# A nanobody against the ubiquitin-like domain of ubiquilin

This site on the ubiquitin-like domain of Caenorhabditis elegans ubiquilin posed a mixed chemical problem: a binder had to cover hydrophobic side chains on a sheet while accommodating the polar backbone and basic residues of neighbouring loops. All structures and binding effects described here were predicted by computation, and none was measured.

Target sequence: IKVHVKSPSNKYDVEIAADASVSELKDKVLVFVPTANKEQVCIIYTGKILKDEETLTQHKIADGHTVHLVIRNQAR

Starting nanobody: EVQLVESGGGLVQPGRSLTLSCAASGFTDDDYVMGWYRQAPGKQRELVAAIFYDYIMYADSVKGRFTISRDNAKNSIYLQMNSLRPEDTALYYCARSKDFYPNGKGAYWGQGTQVTVSS

Co-folded model of the target and the binder:
């Protein structure tokens, strides 16, 4: 499936399996944000911050849907 | 001690402006959603505006009139309310949670500040 990933300044398109995990989606997103590490990547859908172990299917994310990207500041 | 303290509410005429403030203290982690929610008499509490890092959500009814902002140095969020309407009359709550639509558990709420818009 194709998922649109949108941040305040950028928009990316990601091809991913329909039953993929959020962790796998984060891996695909990191290609576009090479200065971030995986712990900094947050995915938001329908007002929920998604957890790595959850799946796209659990949140009913389908082809052509848009998720929102947030990059956390580095932890101290 | 964990605290959220709202201020800035009041009685104003339609078309006027107010700024709400919420100061958060006692939290050791900044990785949360902070936001404003309101409840009018006889209605359910609804999202007004919320912020998580650089991601901001607004209710459709307030877009273009209200602006949320954050000052991390003061651990505070603000809500600038312009062009106020009688429909904006409500008790306005500040909240800190892990989601934009908190369902009560795992969220911290302030006591609320009353905003009344009346001629």
């Amino acid at each position: 499936i194709k998922v649109h990933v949108k941040s305040p300044s950028n928009k990316y398109d990601v091809e991913i399996a329909a039953d993929a995990s959020v962790s796998e989606l984060k891996d695909k997103v990191l290609v576009f944000v090479p200065t971030a590490n995986k712990e900094q990547v947050c995915i938001i859908y329908t007002g929920k911050i998604l957890k790595d172990e959850e799946t796209l299917t659990q949140h009913k994310i389908a082809d052509g849907h848009t998720v929102h990207l947030v990059i956390r500041n580095q932890a101290r | 001690e964990v605290q959220l303290v709202e201020s800035g509410g009041g009685l104003v005429q339609p078309g006027r402006s107010l700024t709400l403030s919420c100061a958060a203290s006692g939290f050791t982690d900044d990785d949360y959603v902070m936001g404003w929610y309101r409840q009018a008499p006889g209605k359910q509490r609804e999202l007004v505006a919320a912020i998580f890092y650089d991601y901001i959500m607004y209710a459709d009814s307030v877009k273009g009139r209200f602006t949320i902002s954050r000052d991390n140095a003061k651990n505070s969020i603000y809500l600038q309310m312009n062009s106020l309407r009688p429909e904006d009359t409500a008790l306005y709550y500040c909240a800190r949670s892990k989601d934009f639509y908190p369902n009560g558990k795992g969220a911290y709420w302030g006591q609320g500040t009353q905003v009344t818009v009346s001629s």

Numbering is sequential along each chain, without an antibody scheme, and residues belong to the binder unless assigned to the target. Initially, F52, Y53 and Y55 of CDR2 gathered around target V70, D31 of CDR1 paired with target R72, and CDR3 lay along the loop containing target G47.

## CDR1, CDR3 and the sheet between them

Carrying D to Y at position 31, D to E at position 99 and F to L at position 100, the binder was predicted to bind far worse than the starting design. D31 had formed a salt bridge with target R72, while D99 and F100 had hydrogen-bonded to the backbone of target I49 and G47, respectively. Tyrosine could not supply that charge, but the variant had no reliable pose from which to read new contacts.

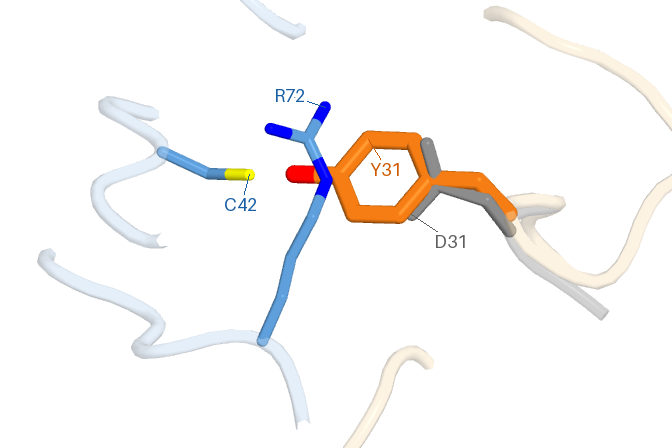
D to Y at position 31, overlaid on the earlier pose, with the old side chain gray, the new one orange, and target C42 and R72 blue. The close-ups each come from a single predicted structure, whose polar contacts are dashed; some don't hold up in repeat predictions, and the text doesn't count them.

The next variant tried Y to P at position 55, M to Y at position 57 and F to L at position 100; modelled binding dropped sharply. Y55 had covered target I44, H68 and V70, M57 had touched target G47, and F100 had spanned target I44 and G47. No dependable pose emerged, perhaps because both rings over target I44 were gone.

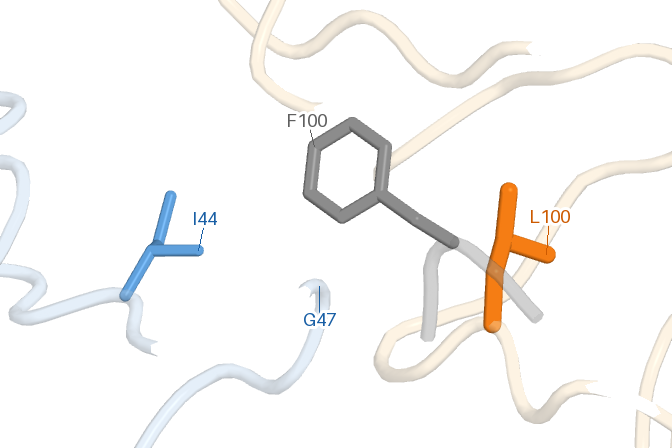
F to L at position 100, beside target I44 and G47.

Following D to T at position 31, F to W at position 52 and Y to Q at position 55, predicted binding was greatly reduced. F52 had rested against target C42, I49 and V70. Enlarging it while removing the D31 charge and the Y55 ring left the binder's placement uncertain, and the starting design remained the current lead.

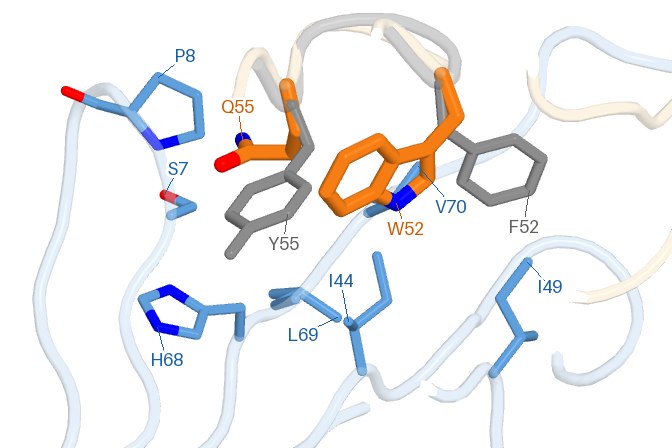
Y to Q at position 55 and F to W at position 52, overlaid on the earlier pose near target I44, I49, H68 and V70.

Carrying V to I at position 33, M to E at position 34 and K to D at position 98, the binder improved in predicted binding and became the current lead. V33 had only grazed target I49, whereas the larger I33 packed against it. E34 made no stable contact, and D98 only brushed target I49, as the lysine had. Better packing, or added negative charge near a basic site, may have outweighed losing the D99 hydrogen bond and the contact between Y53 and target N73.

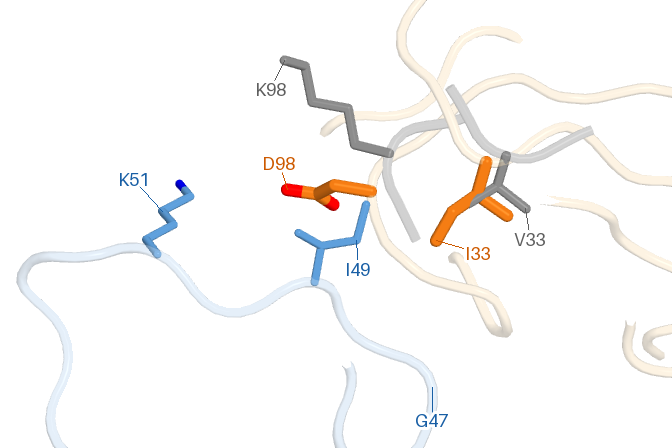
K to D at position 98 and V to I at position 33, near target G47, I49 and K51.

## The charged rim and the CDR2 surface

When D to W at position 31 and D to E at position 99 were tried, computed binding fell steeply. W31 lay against target C42 and R72 but gave up the salt bridge. E99 skimmed target G47 and K48, where D99 had made no lasting contact. The added packing apparently could not replace the charge pair.

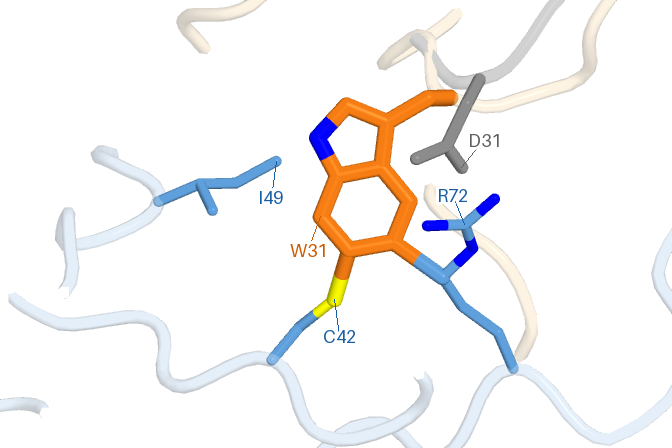
D to W at position 31, beside target C42, I49 and R72.

Following Y to E at position 32 and F to M at position 52, expected binding was much weaker. Y32 had hardly reached target R76, while F52 had covered target I44 and V70. Exchanging that rigid ring for a flexible chain seemed the likelier cause, although no trustworthy pose was available to confirm it.

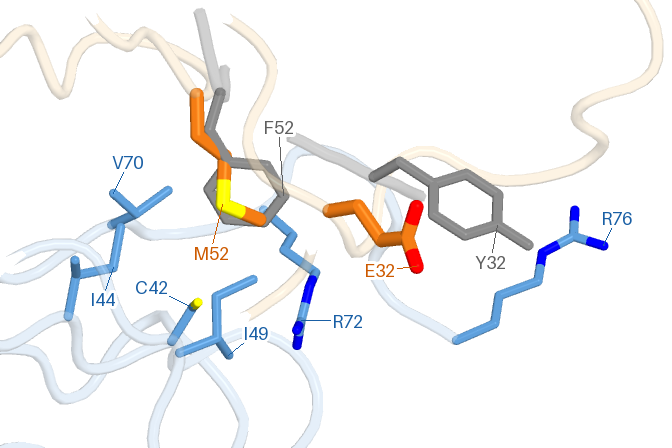
F to M at position 52 and Y to E at position 32, near target I44, V70 and R76.

With D to E at position 54, D to E at position 99 and F to W at position 100, the binder was heavily impaired in predicted binding. E54 still touched target P8, and E99 reached target K48. W100 made a backbone hydrogen bond with target G47 but lacked the contact F100 had with target I44, suggesting that covering this isoleucine mattered more.

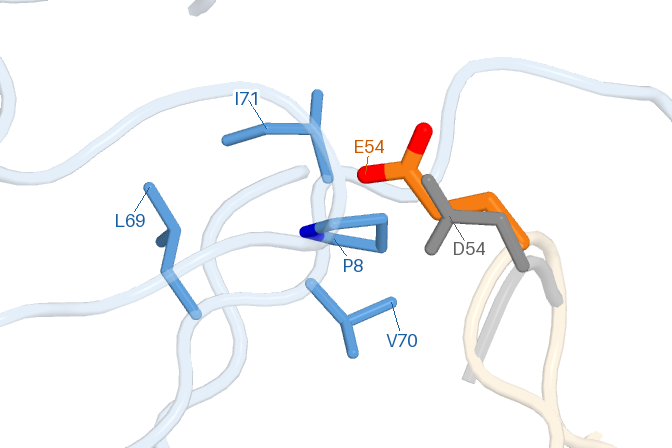
D to E at position 54, near target P8, L69, V70 and I71.

Another variant tried Y to F at position 53, F to P at position 100 and Y to F at position 101; modelled binding fell far below the current lead. Y53 had lain on target V70 and R72, and Y101 had grazed target G47. The binder could not be placed confidently. Proline removed the ring over target I44 and may have distorted CDR3, though the lost hydroxyls could also have contributed.

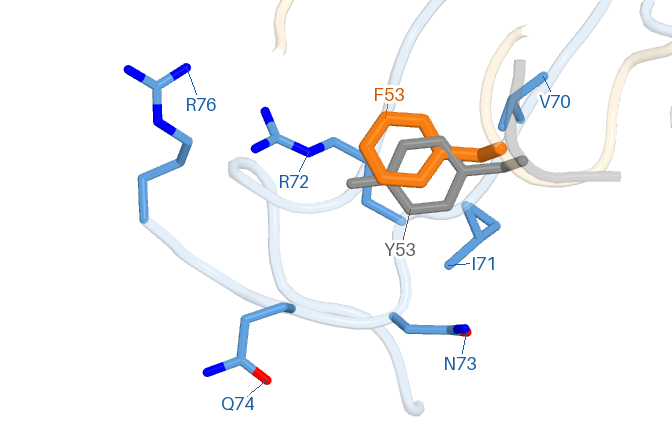
Y to F at position 53, near target V70, R72 and N73.

Following I to L at position 33 and F to V at position 52, computed binding was severely reduced. Leucine changed the branching of the side chain that had met target I49, and valine probably lacked the reach of F52 across target I44 and V70. The new contacts remained unresolved.

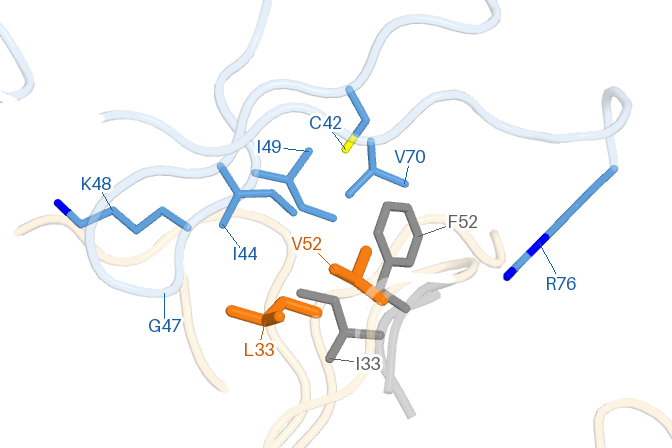
F to V at position 52 and I to L at position 33, near target I44, I49 and V70.

Carrying Y to D at position 53 and D to M at position 98, the binder was expected to bind far more weakly. D98 had only light contact with target I49, so losing the Y53 ring over target V70 and R72 was a plausible cause. No convincing pose resulted, and the current lead stood.

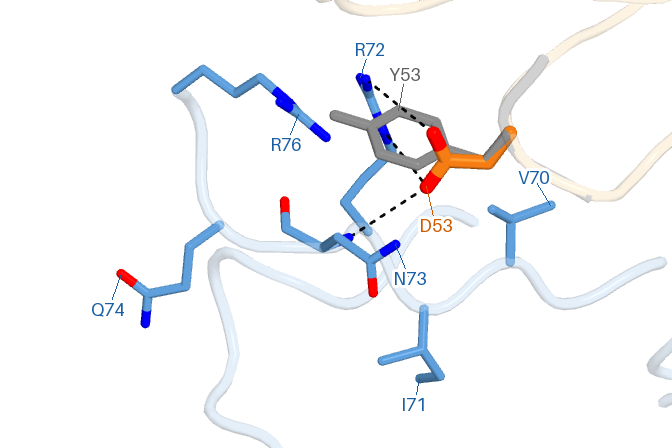
Y to D at position 53, near target V70, R72 and R76.

## The glycine loop and the arginine tail

When F to Y at position 100 and G to D at position 104 were tried, predicted binding rose greatly, and this variant became the current lead. Y100 kept the packing on target I44 and G47 and regained the backbone hydrogen bond to that glycine. Elsewhere, Y55 gained a hydrogen bond to target H68, and D98 settled against target I49. Position 104 made no stable contact before or after. The interface may have seated better overall, but neither mutation could be credited alone.

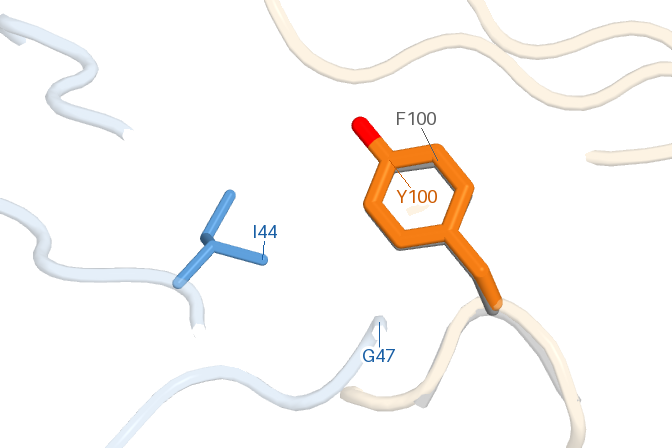
F to Y at position 100, beside target I44 and G47.

Following Y to E at position 32 and Y to N at position 53, modelled binding was much reduced. Position 32 traded a glancing contact with target R76 for one with target I49. N53 still met target V70 and R72 but lacked the tyrosine's contact with target R76. The current lead's salt bridge from E34 to that arginine also disappeared, as did D54 packing on target P8. These losses apparently outweighed relieving the like-charge approach of binder R70 to target R76.

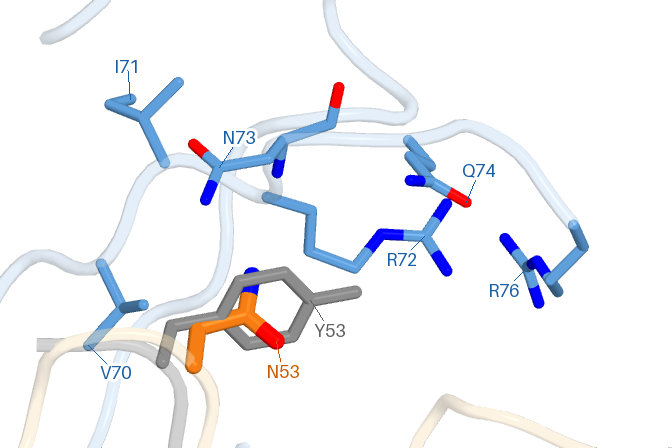
Y to N at position 53, near target V70, R72 and R76.

With I to W at position 33 and Y to W at position 53, the binder was predicted to bind far worse. W33 added contact with target I44 and a hydrogen bond to the backbone of target G47, while W53 added target N73. However, Y100 lost target I44, D98 lost its packing on target I49, and binder R70 came off target R76. The bulky rings may have displaced their neighbours.

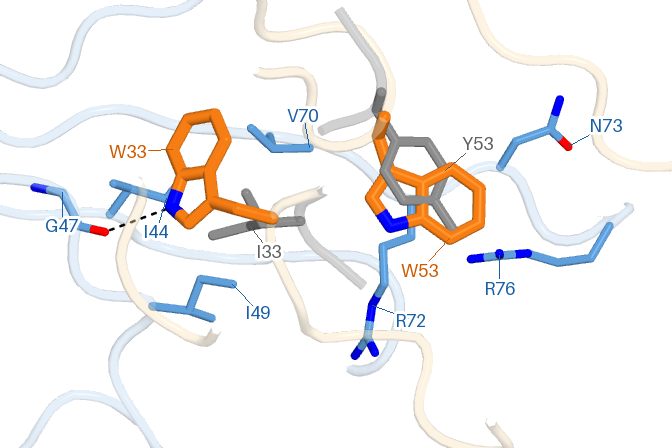
Y to W at position 53 and I to W at position 33, near target I44, I49, V70 and R72.

## The aromatic contacts and their neighbours

A variant tried F to I at position 52 and Y to A at position 101; computed binding dropped heavily. F52 had spanned target C42, I44, I49 and V70, and Y101 had rested on target G47. The smaller replacements gave no reliable pose, suggesting that hydrophobicity without the rings was insufficient.

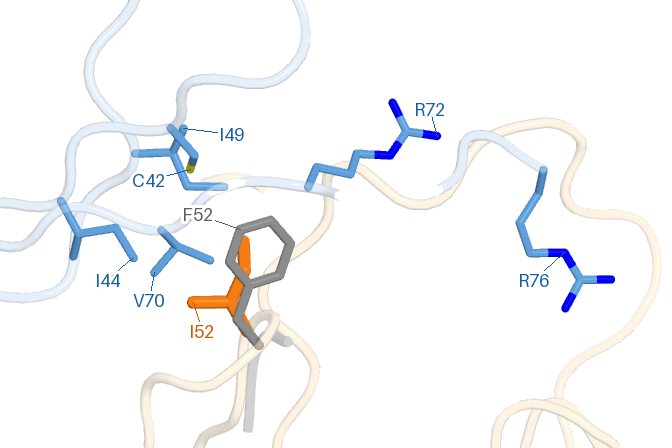
F to I at position 52, near target C42, I44, I49 and V70.

Following Y to E at position 53 and Y to M at position 55, expected binding was greatly weakened. M55 retained the packing partners of Y55 but not its hydrogen bond to target H68. Target R76 lost its packing with binder positions 53 and 70 and its salt bridge with E34. Target R72 gained a salt bridge with D30 and packing from F52, seemingly too little to compensate.

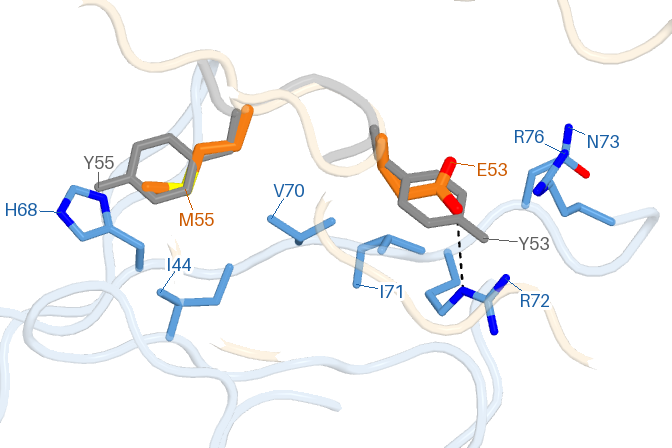
Y to E at position 53 and Y to M at position 55, near target H68, V70, R72 and R76.

Carrying Y to R at position 53, D to I at position 98 and Y to R at position 100, the binder was severely impaired in modelled binding. The tyrosines had covered target V70 and I44, and D98 had shared a backbone hydrogen bond with target I49. Added positive charge probably suited this basic site poorly, but the pose was too uncertain to tell.

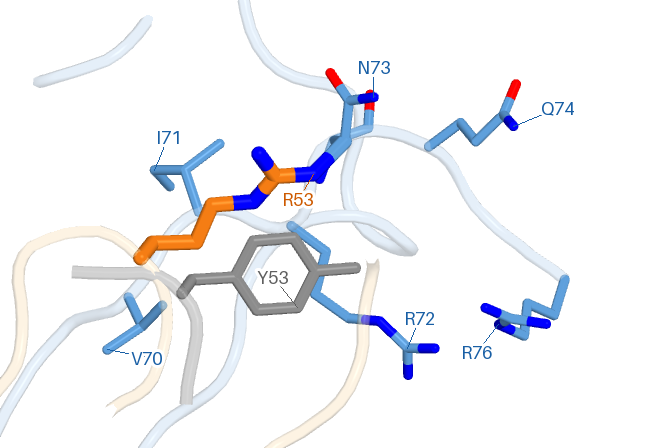
Y to R at position 53, near target V70, R72 and R76.

When D to R at position 98 and Y to F at position 100 were tried, predicted binding fell sharply. R98 lost the aspartate's contacts with target I49 and approached target R72, where repulsion was likely. F100 kept the tyrosine's contacts, but F52 left target I44 and Y55 lost its hydrogen bond to target H68. D99 exchanged packing on target K48 for a salt bridge, without rescuing the variant.

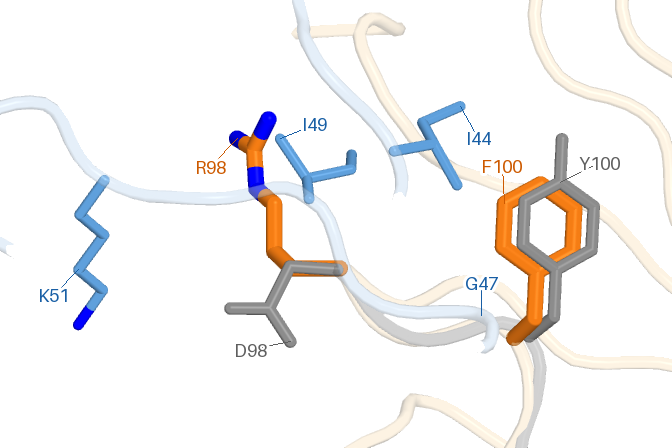
Y to F at position 100 and D to R at position 98, near target I44, G47 and I49.

Following F to V at position 52 and Y to N at position 55, computed binding was far lower. Both rings had covered target I44 and V70, which the shorter side chains presumably left exposed, although no credible pose emerged. The current lead was retained.

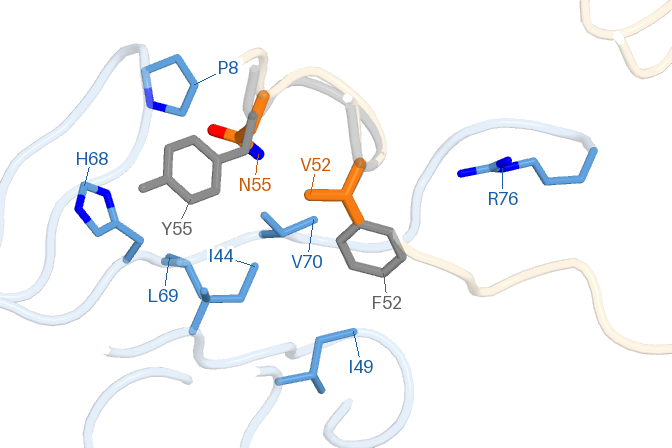
F to V at position 52 and Y to N at position 55, overlaid on the earlier pose near target I44, H68 and V70.

## The whole interface

The best design was predicted to bind far better than the start, with a confidently modelled interface. It carried V to I at position 33, M to E at position 34, K to D at position 98, F to Y at position 100 and G to D at position 104.

Final nanobody: EVQLVESGGGLVQPGRSLTLSCAASGFTDDDYIEGWYRQAPGKQRELVAAIFYDYIMYADSVKGRFTISRDNAKNSIYLQMNSLRPEDTALYYCARSDDYYPNDKGAYWGQGTQVTVSS

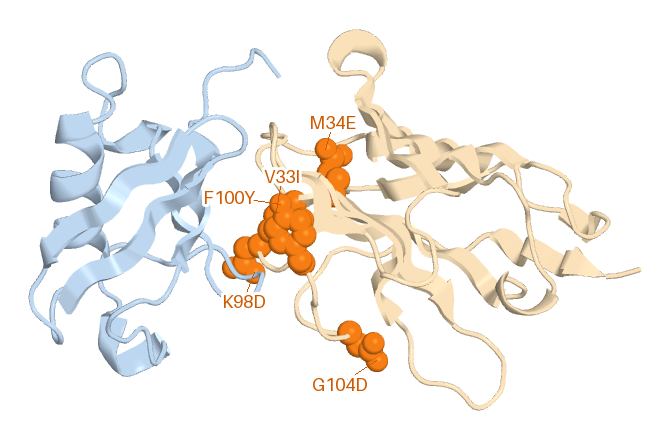
The final complex, with the target pale blue, the binder pale orange and side chains that differ from the start as orange spheres.

Because every variant combined mutations, preferences at single positions remained inferences. The predictions favored an aromatic core: F52 over target C42, I44, I49 and V70; Y53 across target V70, R72 and R76; and Y55 covering the sheet while hydrogen-bonding to target H68. They also favored I33 against target I49, and Y100 against target I44 with its backbone bonded to target G47.

Around that core, they favored acidic side chains: D31 paired with target R72, E34 with target R76, and D98 beside target I49. They disfavored shrinking the central rings, introducing tryptophan or proline at the positions tried, removing the D31 charge, and adding arginine near the target's basic tail.